Student: The target is FAD assembly factor SdhE from Gammaproteobacteria.

Target sequence: MEKSLLVKQLNFKARRGMKETSRIVRNLLDQIEDMSDEDLLELKKFIDLDDQKMFDYIFKHREIFFKDFSKLKKYFII

Starting minibinder: SSELSKEELRALLRLYLILSKAEDIYEEKKEKDPDGSIAKALKAGIKALRRAIANADQYSVDEKQELAEEVKKEIEKAAQ

Predicted complex (target, then binder):
Amino acid sequence: MEKSLLVKQLNFKARRGMKETSRIVRNLLDQIEDMSDEDLLELKKFIDLDDQKMFDYIFKHREIFFKDFSKLKKYFII
Amino acid sequence: SSELSKEELRALLRLYLILSKAEDIYEEKKEKDPDGSIAKALKAGIKALRRAIANADQYSVDEKQELAEEVKKEIEKAAQ
């Protein structure tokens, strides 16, 4: 019963993190008409990441994300 | 297909964009849609988009563009 409440809290936090990940992907996709061919290829590689890797880049390793996907950094200016 | 043309890549990424928009509207409407018809149309569009993305090599650029535009119209109806 105490574990049931903890599981509920963990599921709520995970769903919120996945929503923010989806919002970031959506913001990048909204800008594809401005992207070069190289930018589009890098965006495709980012979108193709499994959910855990994408989550880790966005929430745990943002500096590494901008290093590994440097062509996408300029679209995060806001 | 190890390399996609510029037009093919843009068409594919547009399917991802429209799918993202359709999923957002569907989540918003599925509990607040009084007659359920909007949710059904969006769900059908979402399934078609997922199929096209999964089988992208079986869809031409024009077919991808037509599908994206068709679902976009369903999104616009739902947003009214």
């Amino acid at each position: 019963m105490e574990k049931s409440l903890l599981v509920k809290q963990l599921n709520f936090k995970a769903r919120r993190g996945m929503k923010e990940t989806s919002r970031i992907v959506r913001n990048l996709l909204d800008q594809i008409e401005d992207m070069s061919d190289e930018d589009l290829l890098e965006l495709k590689k980012f979108i193709d990441l499994d959910d855990q890797k994408m989550f880790d880049y966005i929430f745990k390793h943002r500096e590494i994300f901008f290093k590994d996907f440097s062509k996408l950094k300029k679209y995060f200016i806001i | 297909s190890s390399e996609l043309s510029k037009e093919e890549l843009r068409a594919l990424l547009r399917l991802y964009l429209i799918l993202s928009k359709a999923e957002d509207i569907y989540e918003e409407k599925k509990e607040k849609d009084p007659d359920g018809s909007i949710a059904k149309a969006l769900k059908a569009g979402i399934k078609a988009l997922r199929r096209a993305i999964a089988n992208a090599d079986q869809y031409s650029v024009d077919e991808k563009q037509e599908l994206a535009e068709e679902v976009k119209k369903e999104i616009e109806k739902a947003a009214q």

Tutor: All structures and binding outcomes here are computed predictions, not measurements.

Student: What does K43R do to the binder?

Tutor: Lys43, on the binder's second helix, has no lasting contact with the target, and the variant ranks about level with the start. Arginine makes no lasting contact either, although binder Leu17 picks up a contact with target Asp30. The starting design remains the parent sequence, the best so far, on which each new variant is built.

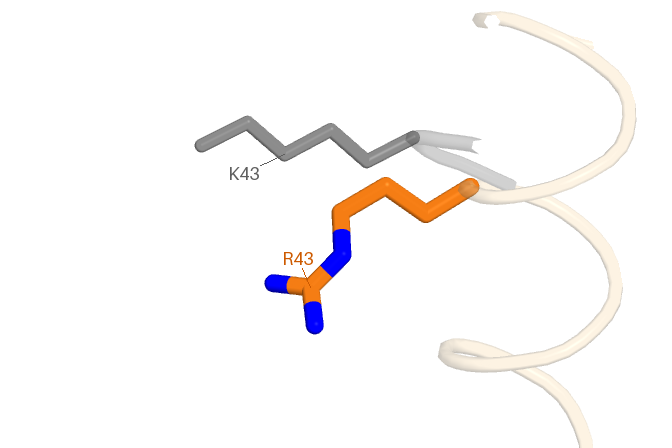
K43R is shown with the old side chain gray and the new one orange; target residues, blue in close-ups, are too distant to appear. Here and below, any dashes link polar atoms that lie close in one sampled model; only those that persist from model to model count as bonds in the text.

Student: How about R10D, in the first helix?

Tutor: Binder Arg10 hydrogen-bonds to the backbone of target Ile32 and Met35, forms a salt bridge with Glu33 and rests against Leu40. The variant is less likely to bind, by the model, and has no reliable placement on the target. Aspartate probably fails because its short side chain cannot donate those hydrogen bonds and brings negative charge toward Glu33.

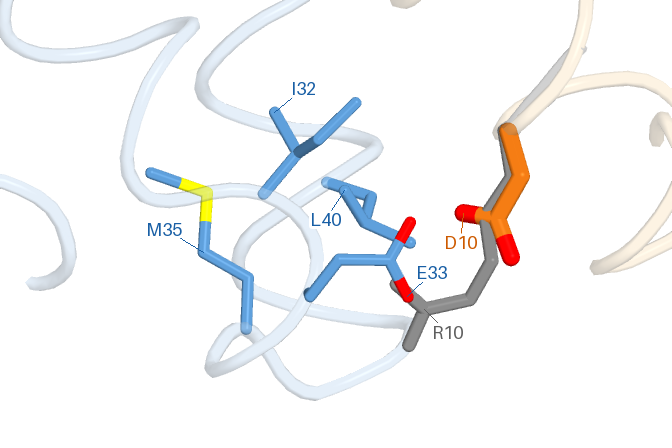
R10D is overlaid on the parent's pose, with target Ile32, Glu33, Met35 and Leu40.

Student: And L17A?

Tutor: Binder Leu17 lies against target Arg26 and Leu29. With alanine the design ranks worse, and its position is too uncertain to read contacts from. A lone methyl group presumably leaves much of that patch uncovered.

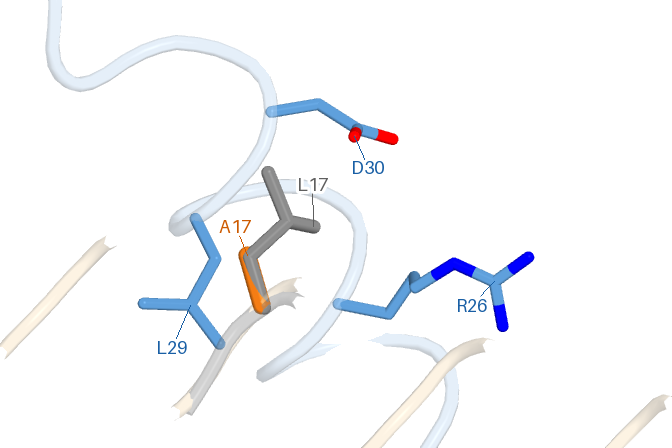
L17A is superimposed on the parent's pose beside target Arg26, Leu29 and Asp30.

Student: What happens with L13Y?

Tutor: Binder Leu13 sits in a hydrophobic patch formed by target Leu29, Ile32, Leu40 and Leu43. The variant is a poorer predicted binder, with no convincing docked arrangement. Tyrosine is likely too bulky for this spot, and its hydroxyl would be costly to bury among nonpolar side chains.

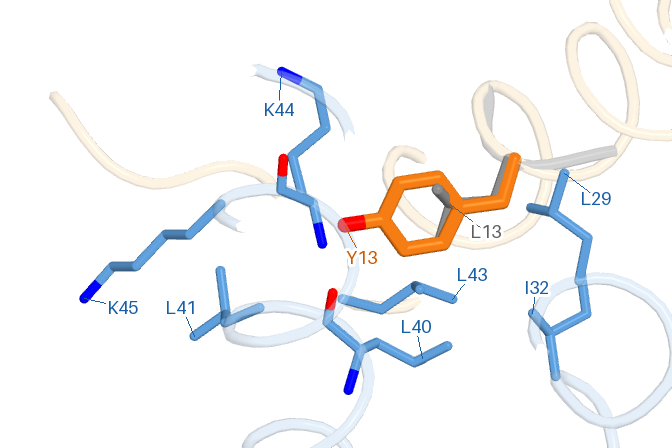
L13Y is placed in the parent's pose among target residues including Leu29, Ile32, Leu40 and Leu43.

Student: What about a neutral residue at position 10, with R10A?

Tutor: This again removes the arginine that reaches target Ile32, Glu33, Met35 and Leu40. It is inferior by the score, and the model cannot place it with confidence. Since alanine adds no negative charge, the loss of arginine's own interactions seems enough to do harm.

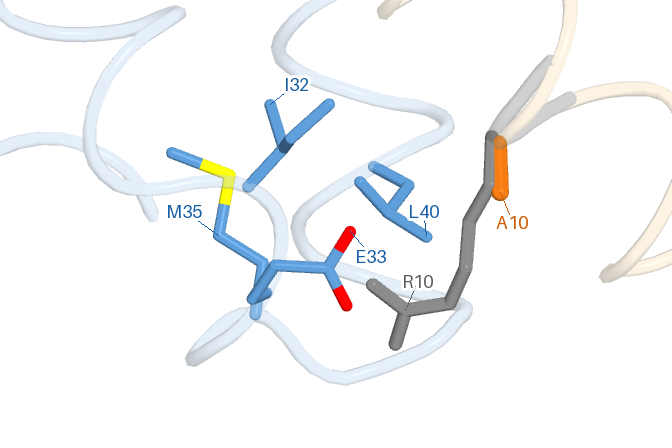
R10A is overlaid on the parent's pose near target Ile32, Glu33, Met35 and Leu40.

Student: How does S20D fare?

Tutor: Binder Ser20 only grazes target Arg26. The variant ranks worse and yields no dependable bound structure. One might expect aspartate to pair with the arginine, and the contacts do not explain the result. A nearby opposite charge is no guarantee of a gain.

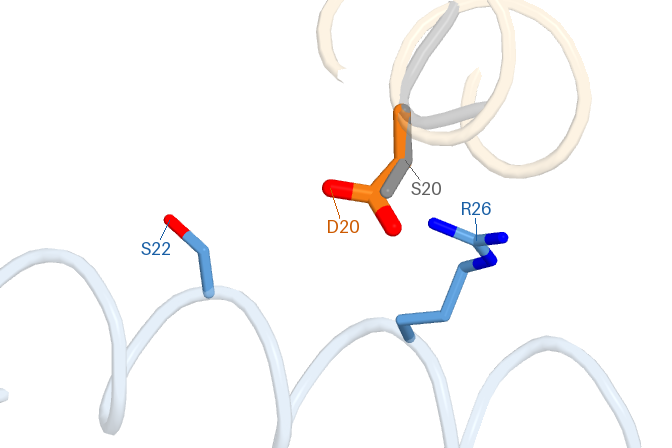
S20D is set in the parent's pose with target Ser22 and Arg26.

Student: What comes of K6Y+R10V+D24F?

Tutor: Binder Lys6 touches target Asp37, binder Arg10 has its network around target Ile32 and Met35, and binder Asp24 forms a salt bridge with target Arg26. The modelled interface deteriorates, leaving the new contacts uncertain. Losing Arg10 could account for that, as the single edits suggest, but the effects of the three cannot be separated.

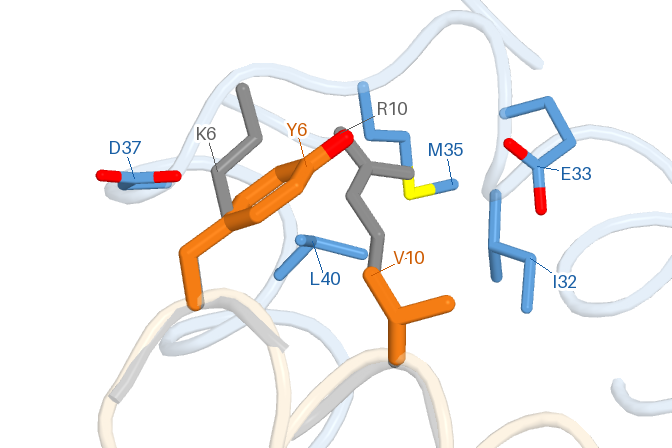
The K6Y+R10V edits are overlaid on the parent's pose, with target Ile32, Glu33, Met35, Asp37 and Leu40.

Student: And R10E?

Tutor: Binder Arg10's hydrogen bonds to the target backbone and its pairing with target Glu33 are again involved. This variant is less likely to bind, by the model, and finds no clear placement. Glutamate is longer than aspartate but likewise lacks donors and positive charge, so length alone apparently cannot stand in for arginine.

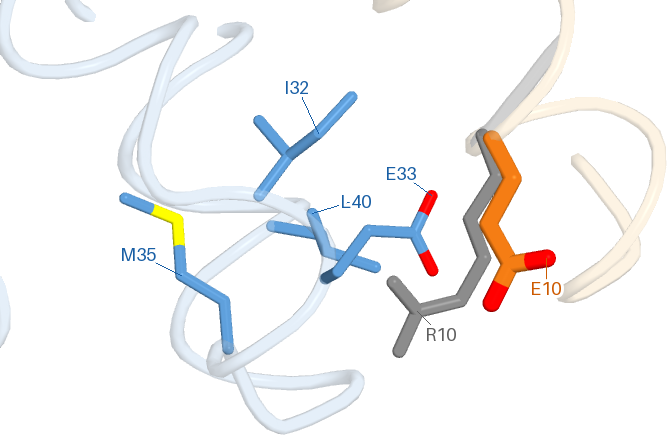
R10E is superimposed on the parent's pose beside target Ile32, Glu33, Met35 and Leu40.

Student: What does L9D do?

Tutor: Binder Leu9 nestles against target Leu40, Leu41 and Lys44. The variant ranks worse, with no trustworthy geometry for the complex. Despite the nearby lysine, a carboxylate is probably a poor neighbor for two leucines.

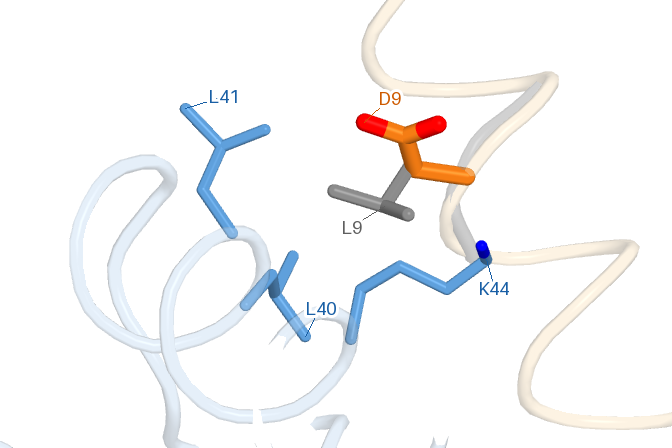
L9D is placed in the parent's pose with target Leu40, Leu41 and Lys44.

Student: And the opposite charge, L9R?

Tutor: It replaces the same leucine against target Leu40, Leu41 and Lys44, and it too is inferior by the score. Its placement is also uncertain. With both charges disfavored, position 9 appears to need hydrophobic packing. The parent sequence is still the starting design.

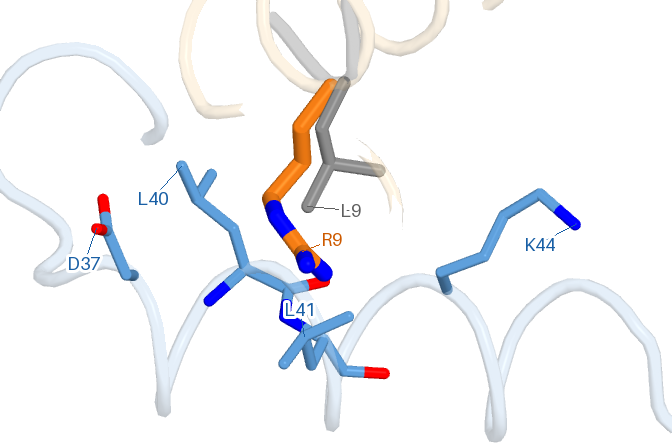
L9R is overlaid on the parent's pose near target Asp37, Leu40, Leu41 and Lys44.

Student: What happens with E8Q+L17K+K21Y?

Tutor: In the binder, Glu8 has no stable target partner, Leu17 touches target Arg26 and Leu29, and Lys21 leans on target Arg26. The modelled interface improves, and this variant becomes the parent sequence.

Gln8 still has no partner. Lys17 lies against target Leu29 and Asp30, while Tyr21 contacts target Arg26 and Asp30 and hydrogen-bonds to the latter. Elsewhere, binder Ser20 gains a backbone hydrogen bond with target Arg26, and binder Arg10 shifts its salt bridge from target Glu33 to Asp37. Lysine's long chain may preserve packing that alanine could not, and tyrosine offers both a broad ring and a hydroxyl, but no single edit can be given the credit.

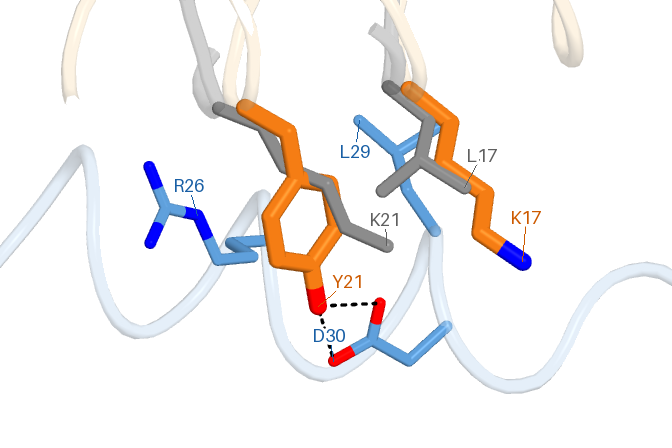
The L17K+K21Y edits are shown with target Arg26, Leu29 and Asp30.

Student: How about K6A?

Tutor: In the new parent sequence, binder Lys6 both touches target Asp37 and forms a salt bridge with it. The variant ranks far better, and the edit is carried forward. Ala6 keeps the contact with Asp37 without the salt bridge. Perhaps lysine crowds binder Arg10, which also pairs with Asp37, or alanine steadies the helix. The contacts alone do not explain so large a gain.

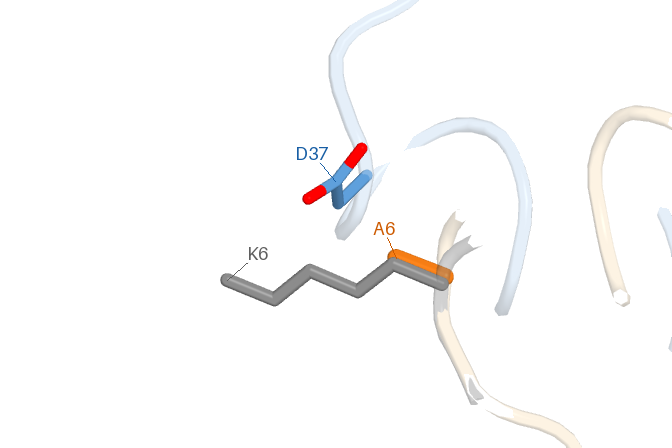
K6A is shown beside target Asp37.

Student: What does L12D do?

Tutor: Binder Leu12 rests against target Lys44. The variant is a poorer predicted binder and is set aside. Asp12 holds no steady contact, even with that lysine. Binder Tyr16 gains contact with target Lys44 and a hydrogen bond to Asp48, while binder Lys17 loses touch with target Asp30. Leucine probably packs along the hydrocarbon part of Lys44, which a short acid does poorly.

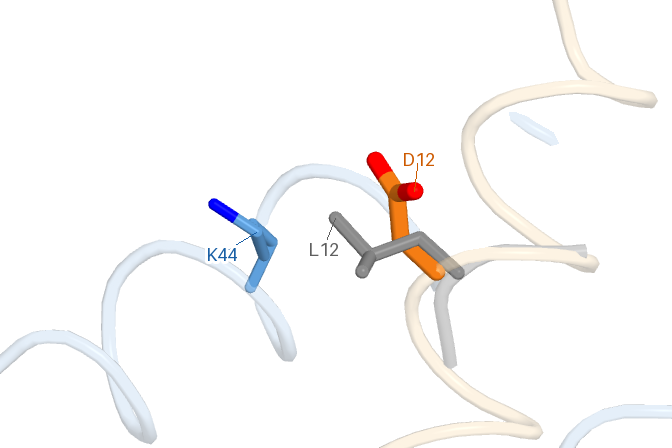
L12D is shown next to target Lys44.

Student: And K64M, in the third helix?

Tutor: Binder Lys64 makes no sustained contact with the target. The variant is more likely to bind, by the model, and becomes the parent sequence. Met64 makes none either, so the interface contacts offer no explanation. An effect on the binder's own fold is possible.

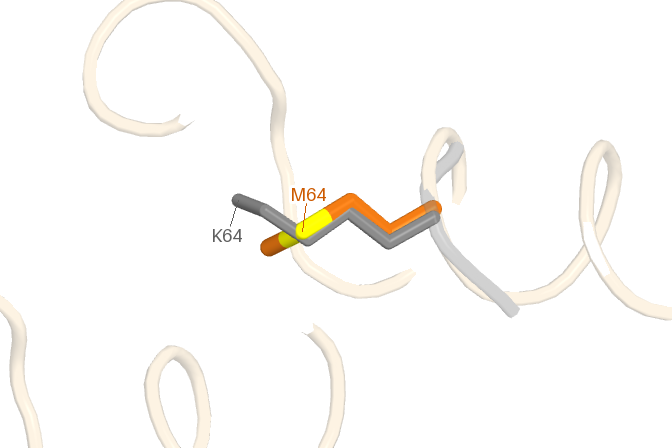
K64M is shown with no target residue near enough to draw.

Student: How does R50Q fare?

Tutor: Binder Arg50, in the second helix, has no regular partner on the target. The ranking is about the same, and glutamine finds no partner either, which may be why it matters little. The edit is not kept.

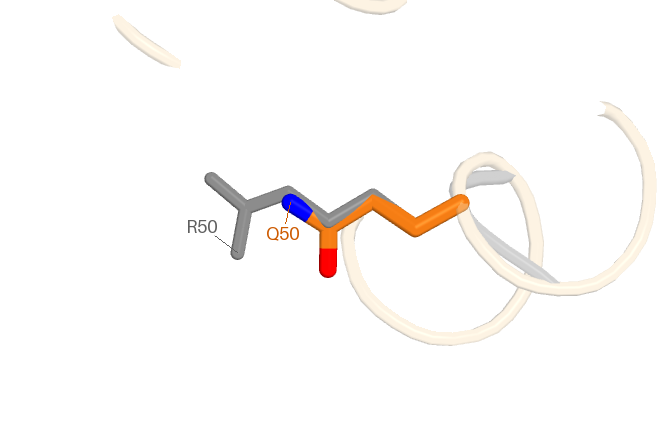
R50Q is shown with no target residue in drawing range.

Student: What about R14S?

Tutor: Binder Arg14 lies against target Ile32 and forms a salt bridge with Glu33. The modelled interface deteriorates, so arginine stays. Ser14 only brushes Ile32, and a new contact between binder Leu13 and target Lys44 does not compensate. Serine likely lacks both the reach for packing and the charge to pair with Glu33.

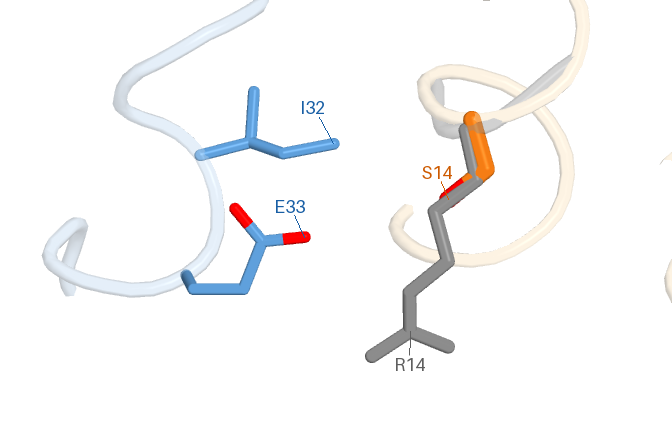
R14S is shown with target Ile32 and Glu33.

Student: What comes of E3P?

Tutor: Binder Glu3 sits in a loop near the start of the chain, without a lasting target contact. The variant is about equal by the score, and the parent sequence stands. Pro3 also stays out of the interface, and a loop can plausibly accommodate its rigid ring.

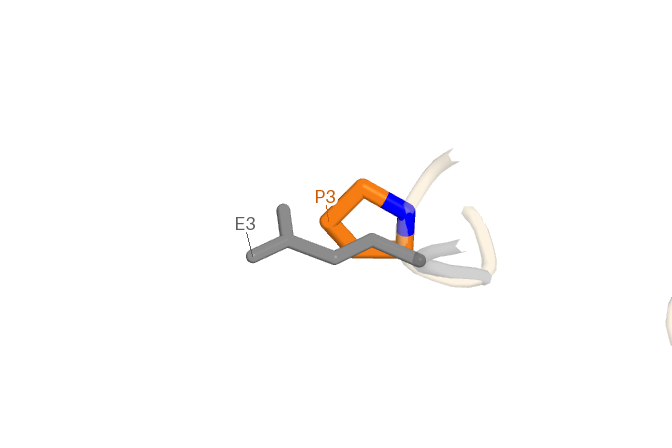
E3P is shown with no target residue close enough to appear.

Student: And A56P?

Tutor: Binder Ala56, in the second helix, does not steadily engage the target. Predicted binding is essentially unchanged, and the edit is not adopted. Pro56 adds no contact. Proline often disrupts helices, but the ranking shows no clear penalty here.

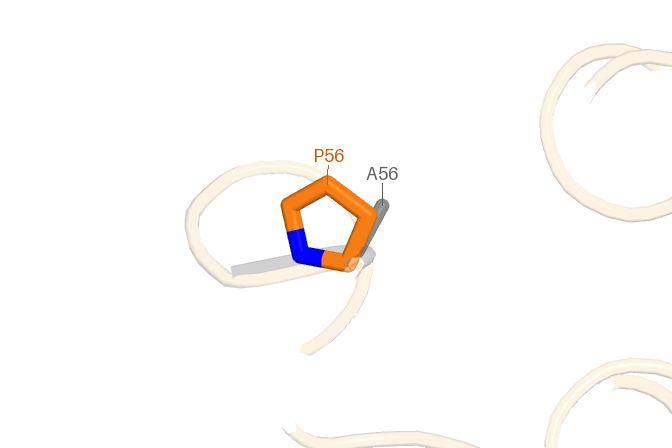
A56P is shown with the target too far away to draw.

Student: What does K30A do?

Tutor: Binder Lys30 is on the first helix but has no consistent target contact. The variant ranks about the same, leaving the parent sequence in place. Ala30 has no such contact either, presumably because it lies beyond the stretch of helix that meets the target.

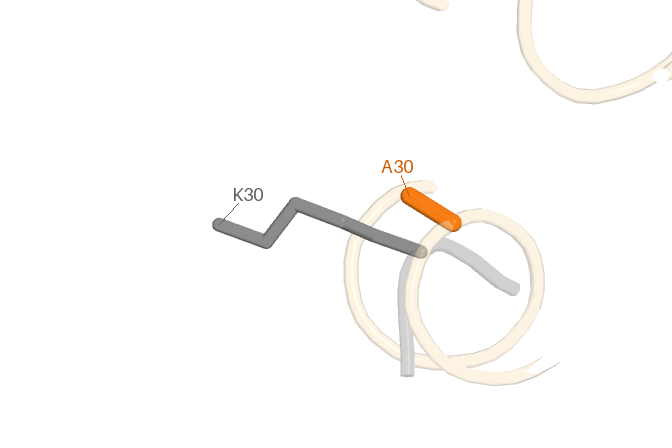
K30A is shown without target residues, none being close enough.

Student: Which design is best overall?

Tutor: It carries K6A+E8Q+L17K+K21Y+K64M. It ranks far better than the start, and its interface is predicted with confidence.

Final sequence: SSELSAEQLRALLRLYKILSYAEDIYEEKKEKDPDGSIAKALKAGIKALRRAIANADQYSVDEMQELAEEVKKEIEKAAQ

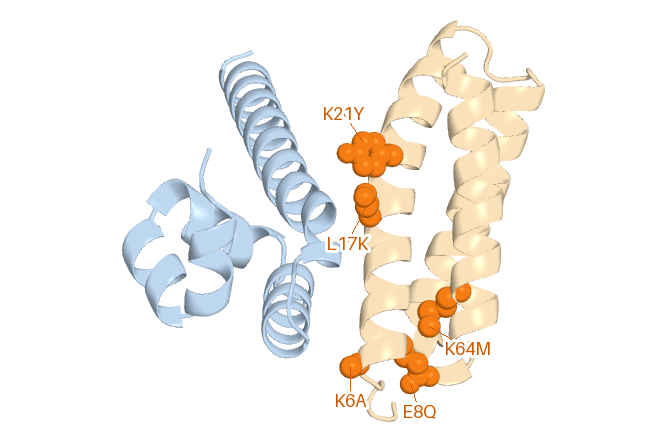
The whole final complex shows the target in pale blue, the binder in pale orange and the side chains that differ from the start as orange spheres.

Student: So what does this target want from a binder?

Tutor: The predictions favor one helix presenting a hydrophobic center with polar partners around it. Binder Leu9, Leu12, Leu13 and Tyr16 together cover target Leu29, Ile32, Leu40, Leu41, Leu43, Lys44 and Ile47. Beside them, long positive side chains are preferred: binder Arg10 bonds to the backbone of target Ile32 and Met35 and pairs with Asp37, while binder Arg14 pairs with target Glu33. At binder position 6, a small alanine does far better than lysine.

Farther along, binder Ser20, Tyr21 and Asp24 meet target Arg26 through hydrogen bonding, packing and a salt bridge, respectively. Binder Lys17 and Tyr21 also reach target Asp30, though the evidence for those two comes only from a combined edit. Binder Met64 is favored too, for reasons the contacts leave open.

The predictions argue against replacing binder Arg10 or shortening Arg14, and against either charge at position 9, aspartate at 12 or 20, tyrosine at 13 and alanine in place of Leu17.